Reshaping a minibinder against a clostridial transcriptional repressor

We start with a helical minibinder of 69 residues that lays its third and fourth helices against a transcriptional repressor from Clostridia.

Our target is: MDGLVGKITAELLKKNIKPSYQRIKIMEYLIEKNNHPTVEMIYNHLVKEIPTLSKTTVYNTLNLFIEKGLVRPLTIEDNEARYDTIISNHGHFKCQSCGEIYDFPVEIDDFVPDKLQGFEIADKNVYFKGLCPKCISS

Our starting binder is: SPGRPLNKKEQREFVRILKEIYRDDPEMKKLVDKLNKHQLNFFHRLYRKALAKGEIEAFAEVAKIIIQN

Backbone model:
Amino acid sequence: MDGLVGKITAELLKKNIKPSYQRIKIMEYLIEKNNHPTVEMIYNHLVKEIPTLSKTTVYNTLNLFIEKGLVRPLTIEDNEARYDTIISNHGHFKCQSCGEIYDFPVEIDDFVPDKLQGFEIADKNVYFKGLCPKCISS
Amino acid sequence: SPGRPLNKKEQREFVRILKEIYRDDPEMKKLVDKLNKHQLNFFHRLYRKALAKGEIEAFAEVAKIIIQN
């Protein structure tokens, strides 16, 4: 199956997720925008095409995707979750002044602290917070 | 382009095309009649890409999976 929708459909089927229209559209948004959205951002964009869509449906769909390993919540926000569908970038920086989030690759796949030797590690992330260059020079 | 919205004439023609694709599948023909304009635009975009590549059977397979769920 070629094309983005075909790839999404195949990935959902691999994970035993029934690939409904709404689920396809939510995953398509995550991949195409690549903007670390909140539930509100996804809802506000998609409700224009899916008038019956609710925030609850978006939230429940994202939780299903997290449970099945297709989406990761970013815990860098203090009070509102952001979501990422591609787990190839393990580094995240949040500017505490402007709120912008920057993804960057880190080479941590082989890093296991001595106290975690023998553990099965399901996820690794590196989070930084501080000021981005724009906010430092302003 | 992500495709301009179909007008009503184009929507009816695309429904006819979908029913021909699924002519031997009465359940799919019923489901096709329930698609709203936003879903028709979505599937029409996929259909156009598939048609350009000569992959209508691949389109039919994927669309059936999505429409049934």

Every structure and binding change here is computed, with nothing measured experimentally.

From helix 3, binder Phe42 nestles among target Val5, Tyr21, Ile24 and Lys25, flanked by binder Gln39 on target Tyr21 and binder Leu46 on target Val5. From helix 4, binder Val62, Ile65 and Ile66 cover target Met1, Thr9, Leu13, Pro19, Tyr21 and Ile24. Like charges also meet: binder Arg45 lies near target Lys25, and binder Glu55 near target Asp2.

Round 1. H38Y, E61K and V62L leave predicted binding about the same. In helix 3, Tyr38 keeps the histidine's contact with target Glu49 and adds Pro51. In helix 4, Leu62 reaches target Gly6 as well as Met1 and Thr9, while position 61 stays off the interface. The extra contacts bring no net gain, so we keep the starting design.

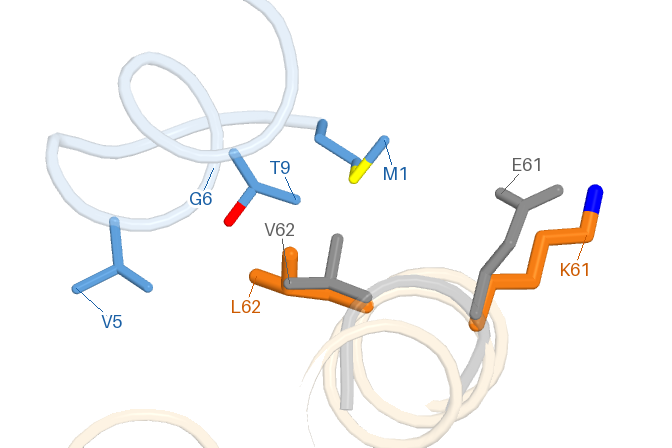
V62L and E61K, with old side chains gray, new ones orange, and target Met1, Val5, Gly6 and Thr9 blue. In every panel, a dashed line is a polar contact in that particular model; the text follows the consensus of the predictions, so the two can differ.

Round 2. With Q39Y and R45Y, the binder is predicted to bind far worse. Gln39 had rested on target Tyr21, and Arg45 near target Lys25, but the variant cannot be placed reliably. Two bulky rings may crowd this face of helix 3, though we cannot separate their effects.

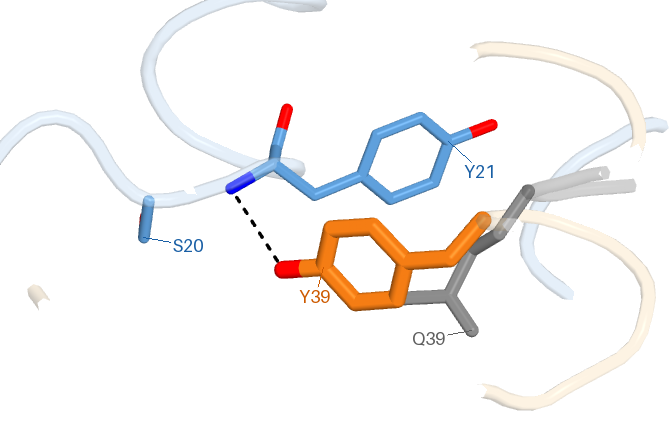
Q39Y beside target Ser20 and Tyr21.

Round 3. K53Y, V62L and N69S perform much like the starting design in silico, and are not kept. Tyr53 gives up the lysine's faint touch on target Asp2, and Leu62 again adds target Gly6. At the binder's tail, Ser69 retains target Lys18 and Pro19 and picks up Ser20.

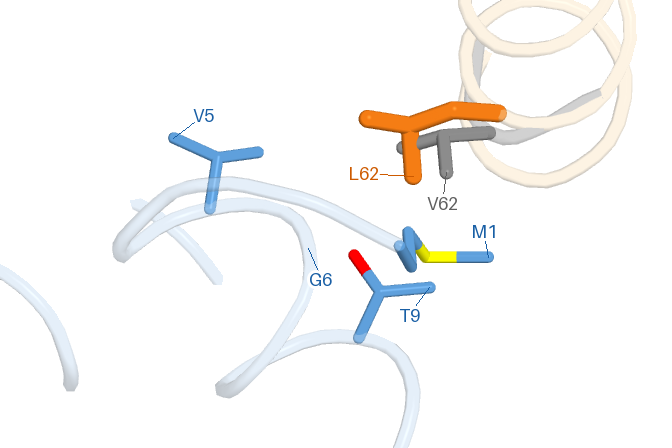
V62L with target Met1, Val5, Gly6 and Thr9.

Round 4. The combination of K53R, I65V and I66V is expected to reduce affinity. Binder Lys53 had grazed target Asp2, while Ile65 covered target Thr9, Leu13 and Pro19, and Ile66 covered target Tyr21 and Ile24. No dependable pose emerges for the variant. Valine is one carbon smaller than isoleucine, so looser packing along helix 4 is a plausible cause.

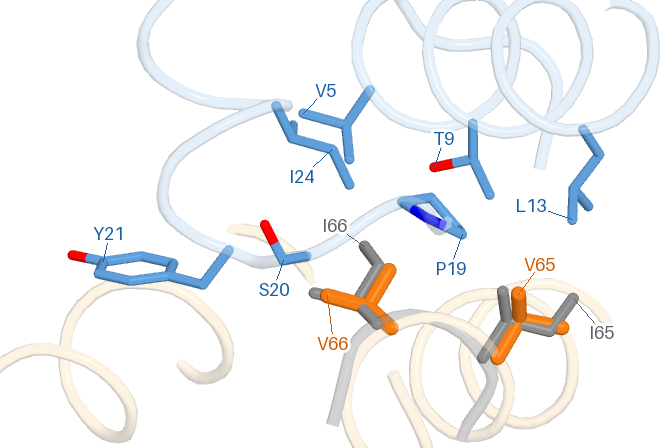
I65V and I66V facing target residues including Thr9, Leu13, Pro19, Tyr21 and Ile24.

Round 5. L46I and L51R, both in helix 3, are predicted to improve binding. Ile46 sits on target Val5 as the leucine did, and position 51 has no steady target contact either way. Elsewhere, binder Arg45 gains a salt bridge to target Glu28, perhaps because the helix settles a little differently. We carry both replacements forward in the best design so far.

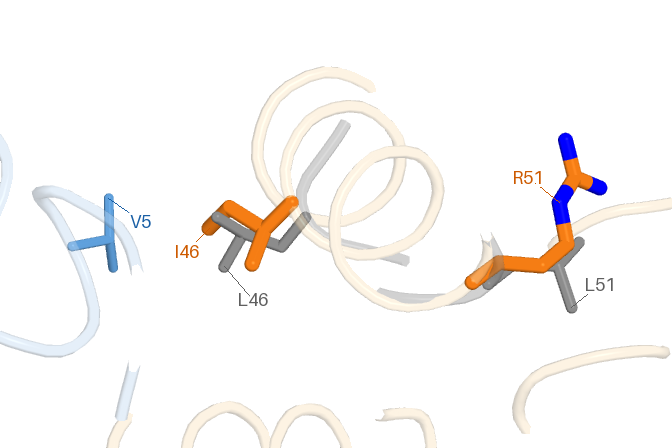
L46I and L51R, shown with target Val5.

Round 6. Q39R with I66P underperforms badly in silico. The old side chains both met target Tyr21, with Ile66 also on target Ile24, and the variant's placement is uncertain. Proline lacks the backbone hydrogen that a helix uses for bonding, so it may disturb the end of helix 4. The arginine could contribute too.

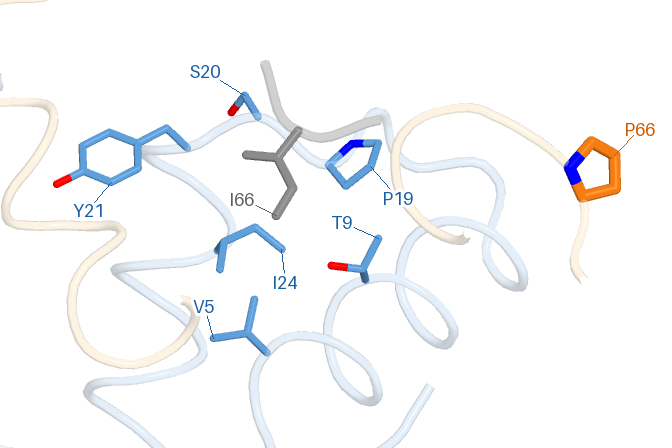
I66P laid onto the earlier pose, near target Pro19, Tyr21 and Ile24.

Round 7. Q39D alone is predicted to impair binding severely. Where glutamine lay against target Tyr21, aspartate leaves us without a trustworthy pose. This time we can assign the loss to one replacement. A short, charged side chain, costly to strip of water, probably suits that aromatic ring less well than a longer, neutral amide.

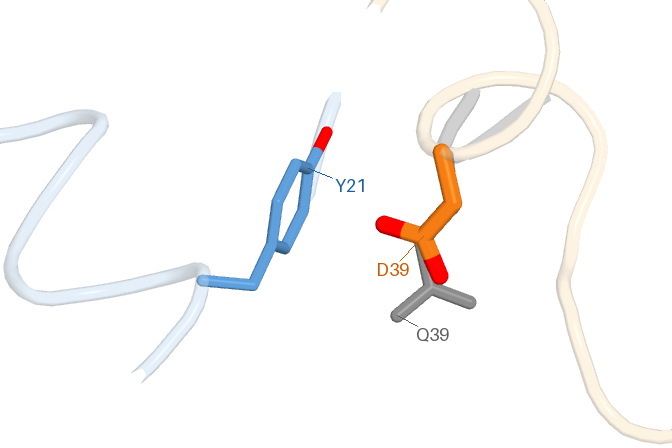
Q39D laid onto the earlier pose, beside target Tyr21.

Round 8. E55N makes little difference to expected affinity. The glutamate, in the loop between helices 3 and 4, sits near the like charge of target Asp2, whereas asparagine makes no lasting contact. That repulsion apparently costs little, and Glu55 stays.

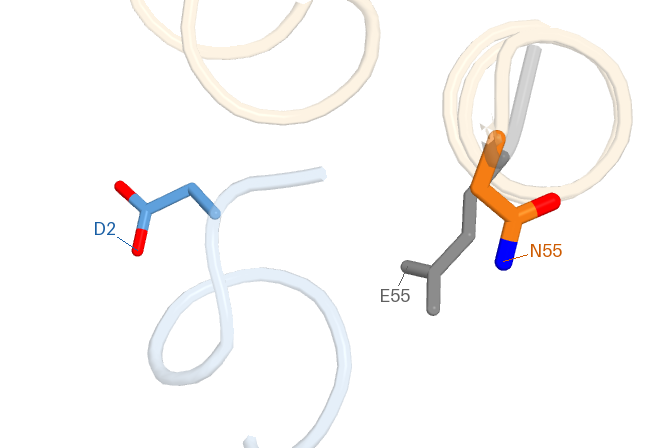
E55N with target Asp2.

Round 9. After K8E in helix 1 and N36D in a loop, predicted binding is essentially unchanged. Neither position engages the target before or after, and neither replacement is retained.

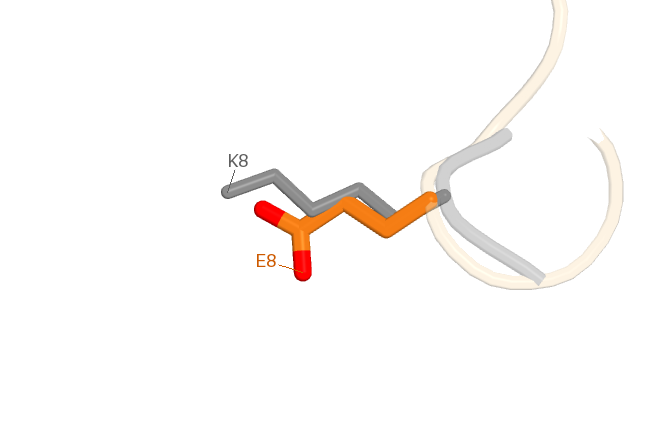
K8E, with no target residue near enough to draw.

Round 10. With P2N, L18M and E57K, the design is predicted to bind more tightly. These lie in the opening loop, helix 1 and helix 4, respectively. None has a steady target partner in either form, so contacts do not explain the gain. All three join the best design so far.

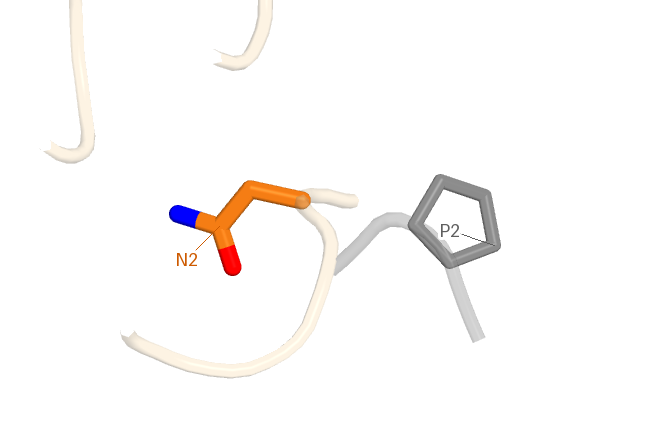
P2N, with the old binder laid onto the new pose and no target residue nearby.

Round 11. S1E, I46L and K53E together are predicted to bind more weakly. Position 1 remains off the interface, and Leu46 touches target Met1 and Val5 just as Ile46 does. Binder Lys53, however, now forms a salt bridge with target Asp2 in the best design so far, and glutamate loses it. That loss, or undoing the earlier change at 46, may outweigh a contact gained between binder Ile65 and target Thr9.

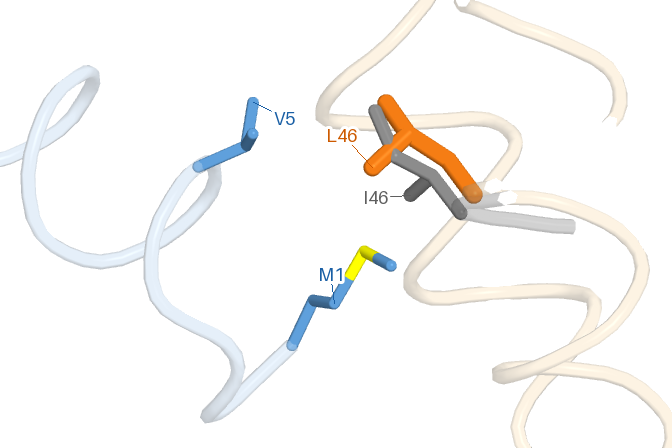
I46L against target Met1 and Val5.

Round 12. K53I and E55W are expected to reduce affinity sharply. They remove both the lysine's salt bridge to target Asp2 and the glutamate's like charge beside it, and no reliable pose results. Since neutralizing position 55 changed little earlier, we might suspect the lost bridge, or two hydrophobic groups placed at a polar edge.

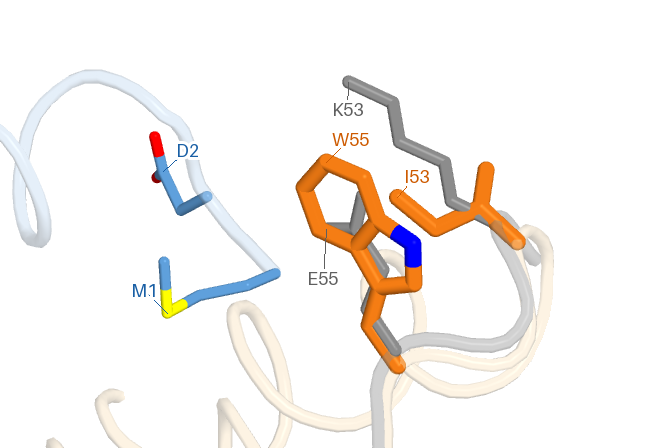
K53I and E55W near target Met1 and Asp2.

Round 13. The variant carrying S1K, H38N and A58L underperforms by a wide margin in silico. Position 1 still has no target partner. Asn38 stays on target Glu49 and adds a hydrogen bond to its backbone, binder Ile65 gains target Thr9, and binder Glu55 is no longer close to target Asp2. All that sounds helpful, but in helix 4, Leu58 loses the alanine's contact with target Met1. Possibly only a small side chain fits there.

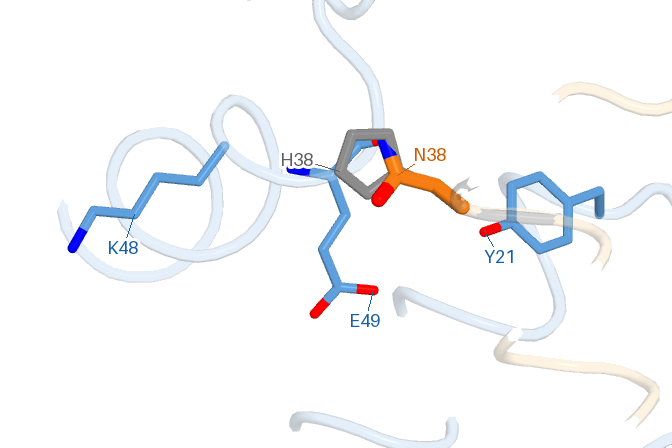
H38N with target Tyr21, Lys48 and Glu49.

Round 14. E55R and I66V are predicted to impair binding greatly. Arg55 turns the repulsion with target Asp2 into a salt bridge, and Val66 still reaches target Tyr21 and Ile24. Yet binder Ile46 and Ala58 both lose hold of target Met1. The interface may have shifted at a cost that the new bridge cannot repay, and either replacement could be responsible.

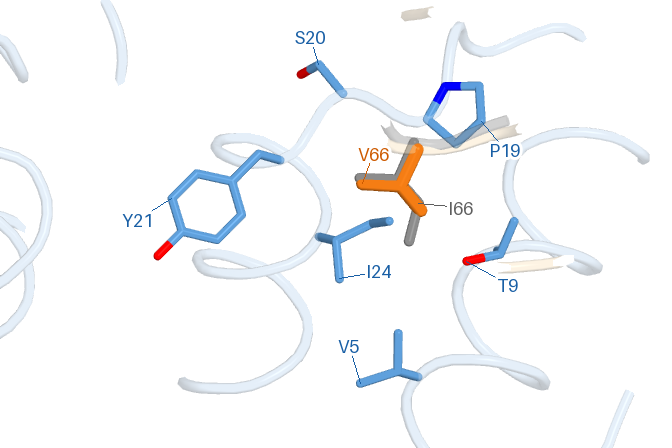
I66V among target residues including Val5, Pro19, Tyr21 and Ile24.

Round 15. V62T and I65L come out roughly level with the best design so far in silico. Threonine, shaped much like valine, keeps target Met1 and Thr9. Leu65 only brushes target Thr9, Leu13 and Pro19, where isoleucine rested firmly on the latter two. The pair is tolerated but not adopted.

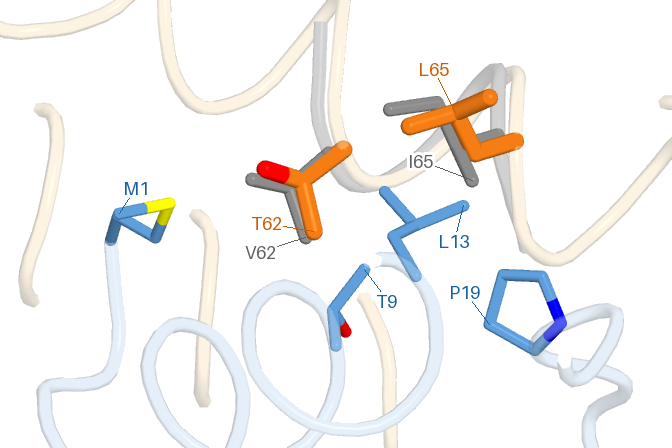
V62T and I65L with target Met1, Thr9, Leu13 and Pro19.

Round 16. Given V62I and I65R, the binder is predicted to bind far more weakly. Val62 had met target Met1 and Thr9, and Ile65 target Leu13 and Pro19, but we have no credible pose for their successors. A charge pressed against that nonpolar pair seems the likelier problem, although the added bulk at 62 is not ruled out.

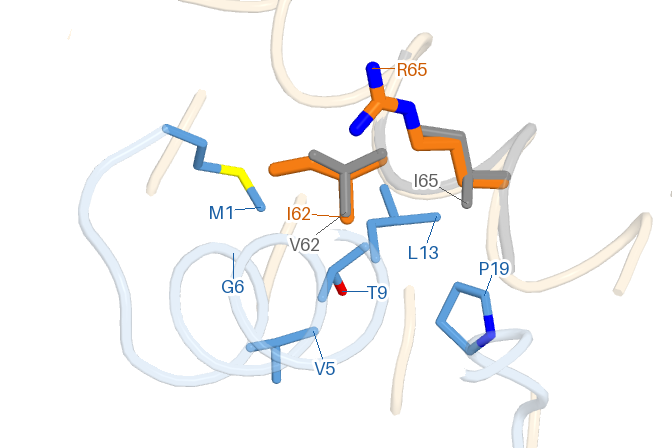
V62I and I65R laid onto the earlier pose, near target Met1, Thr9, Leu13 and Pro19.

Round 17. K49E on its own is expected to enhance affinity. Neither lysine nor glutamate at this position in binder helix 3 holds a steady target contact, so the contacts offer no explanation. A longer-range electrostatic effect is one possibility. We keep the replacement.

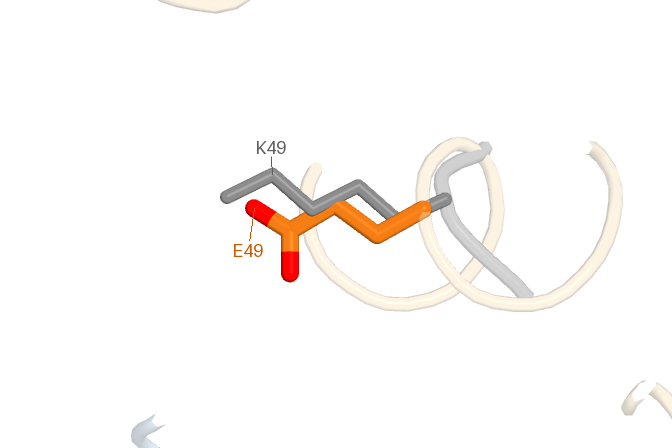
K49E, with no target residue close enough to show.

The best design overall carries P2N, L18M, L46I, K49E, L51R and E57K. It far outperforms the start in silico, and its interface is predicted with confidence.

Its sequence is: SNGRPLNKKEQREFVRIMKEIYRDDPEMKKLVDKLNKHQLNFFHRIYREARAKGEIKAFAEVAKIIIQN

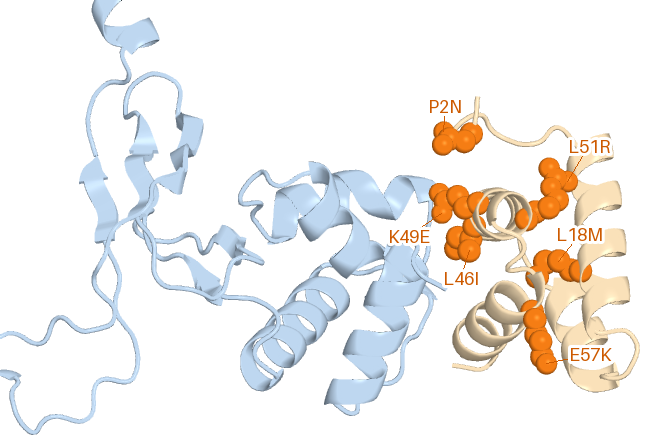
The final complex, with the target pale blue, the binder pale orange, and side chains that differ from the start as orange spheres.

So what does this target want? The predictions favor keeping a largely nonpolar core. Binder Phe42, never varied here, supplies an aromatic ring among target Val5, Tyr21, Ile24 and Lys25. Binder Ile66 covers target Tyr21 and Ile24, and every round that alters it fares worse, though always alongside other replacements. Binder position 65 accepts isoleucine or leucine over target Leu13 and Pro19. Around target Met1, the favored binder residues are Ile46, a small Ala58 and Val62, where leucine and threonine also appear tolerated.

Among polar binder residues, the predictions favor neutral Gln39 against target Tyr21, and Arg45 paired with target Glu28. They argue most directly against aspartate at 39 and, from combined replacements, against shortening Ile66 or making it proline, charging position 65, or enlarging Ala58. Extra contacts at the rim do not reliably help, especially when packing on target Met1 is lost. Finally, they favor glutamate at binder position 49, one of five retained replacements with no steady target contact, so positions beyond the interface deserve attention too.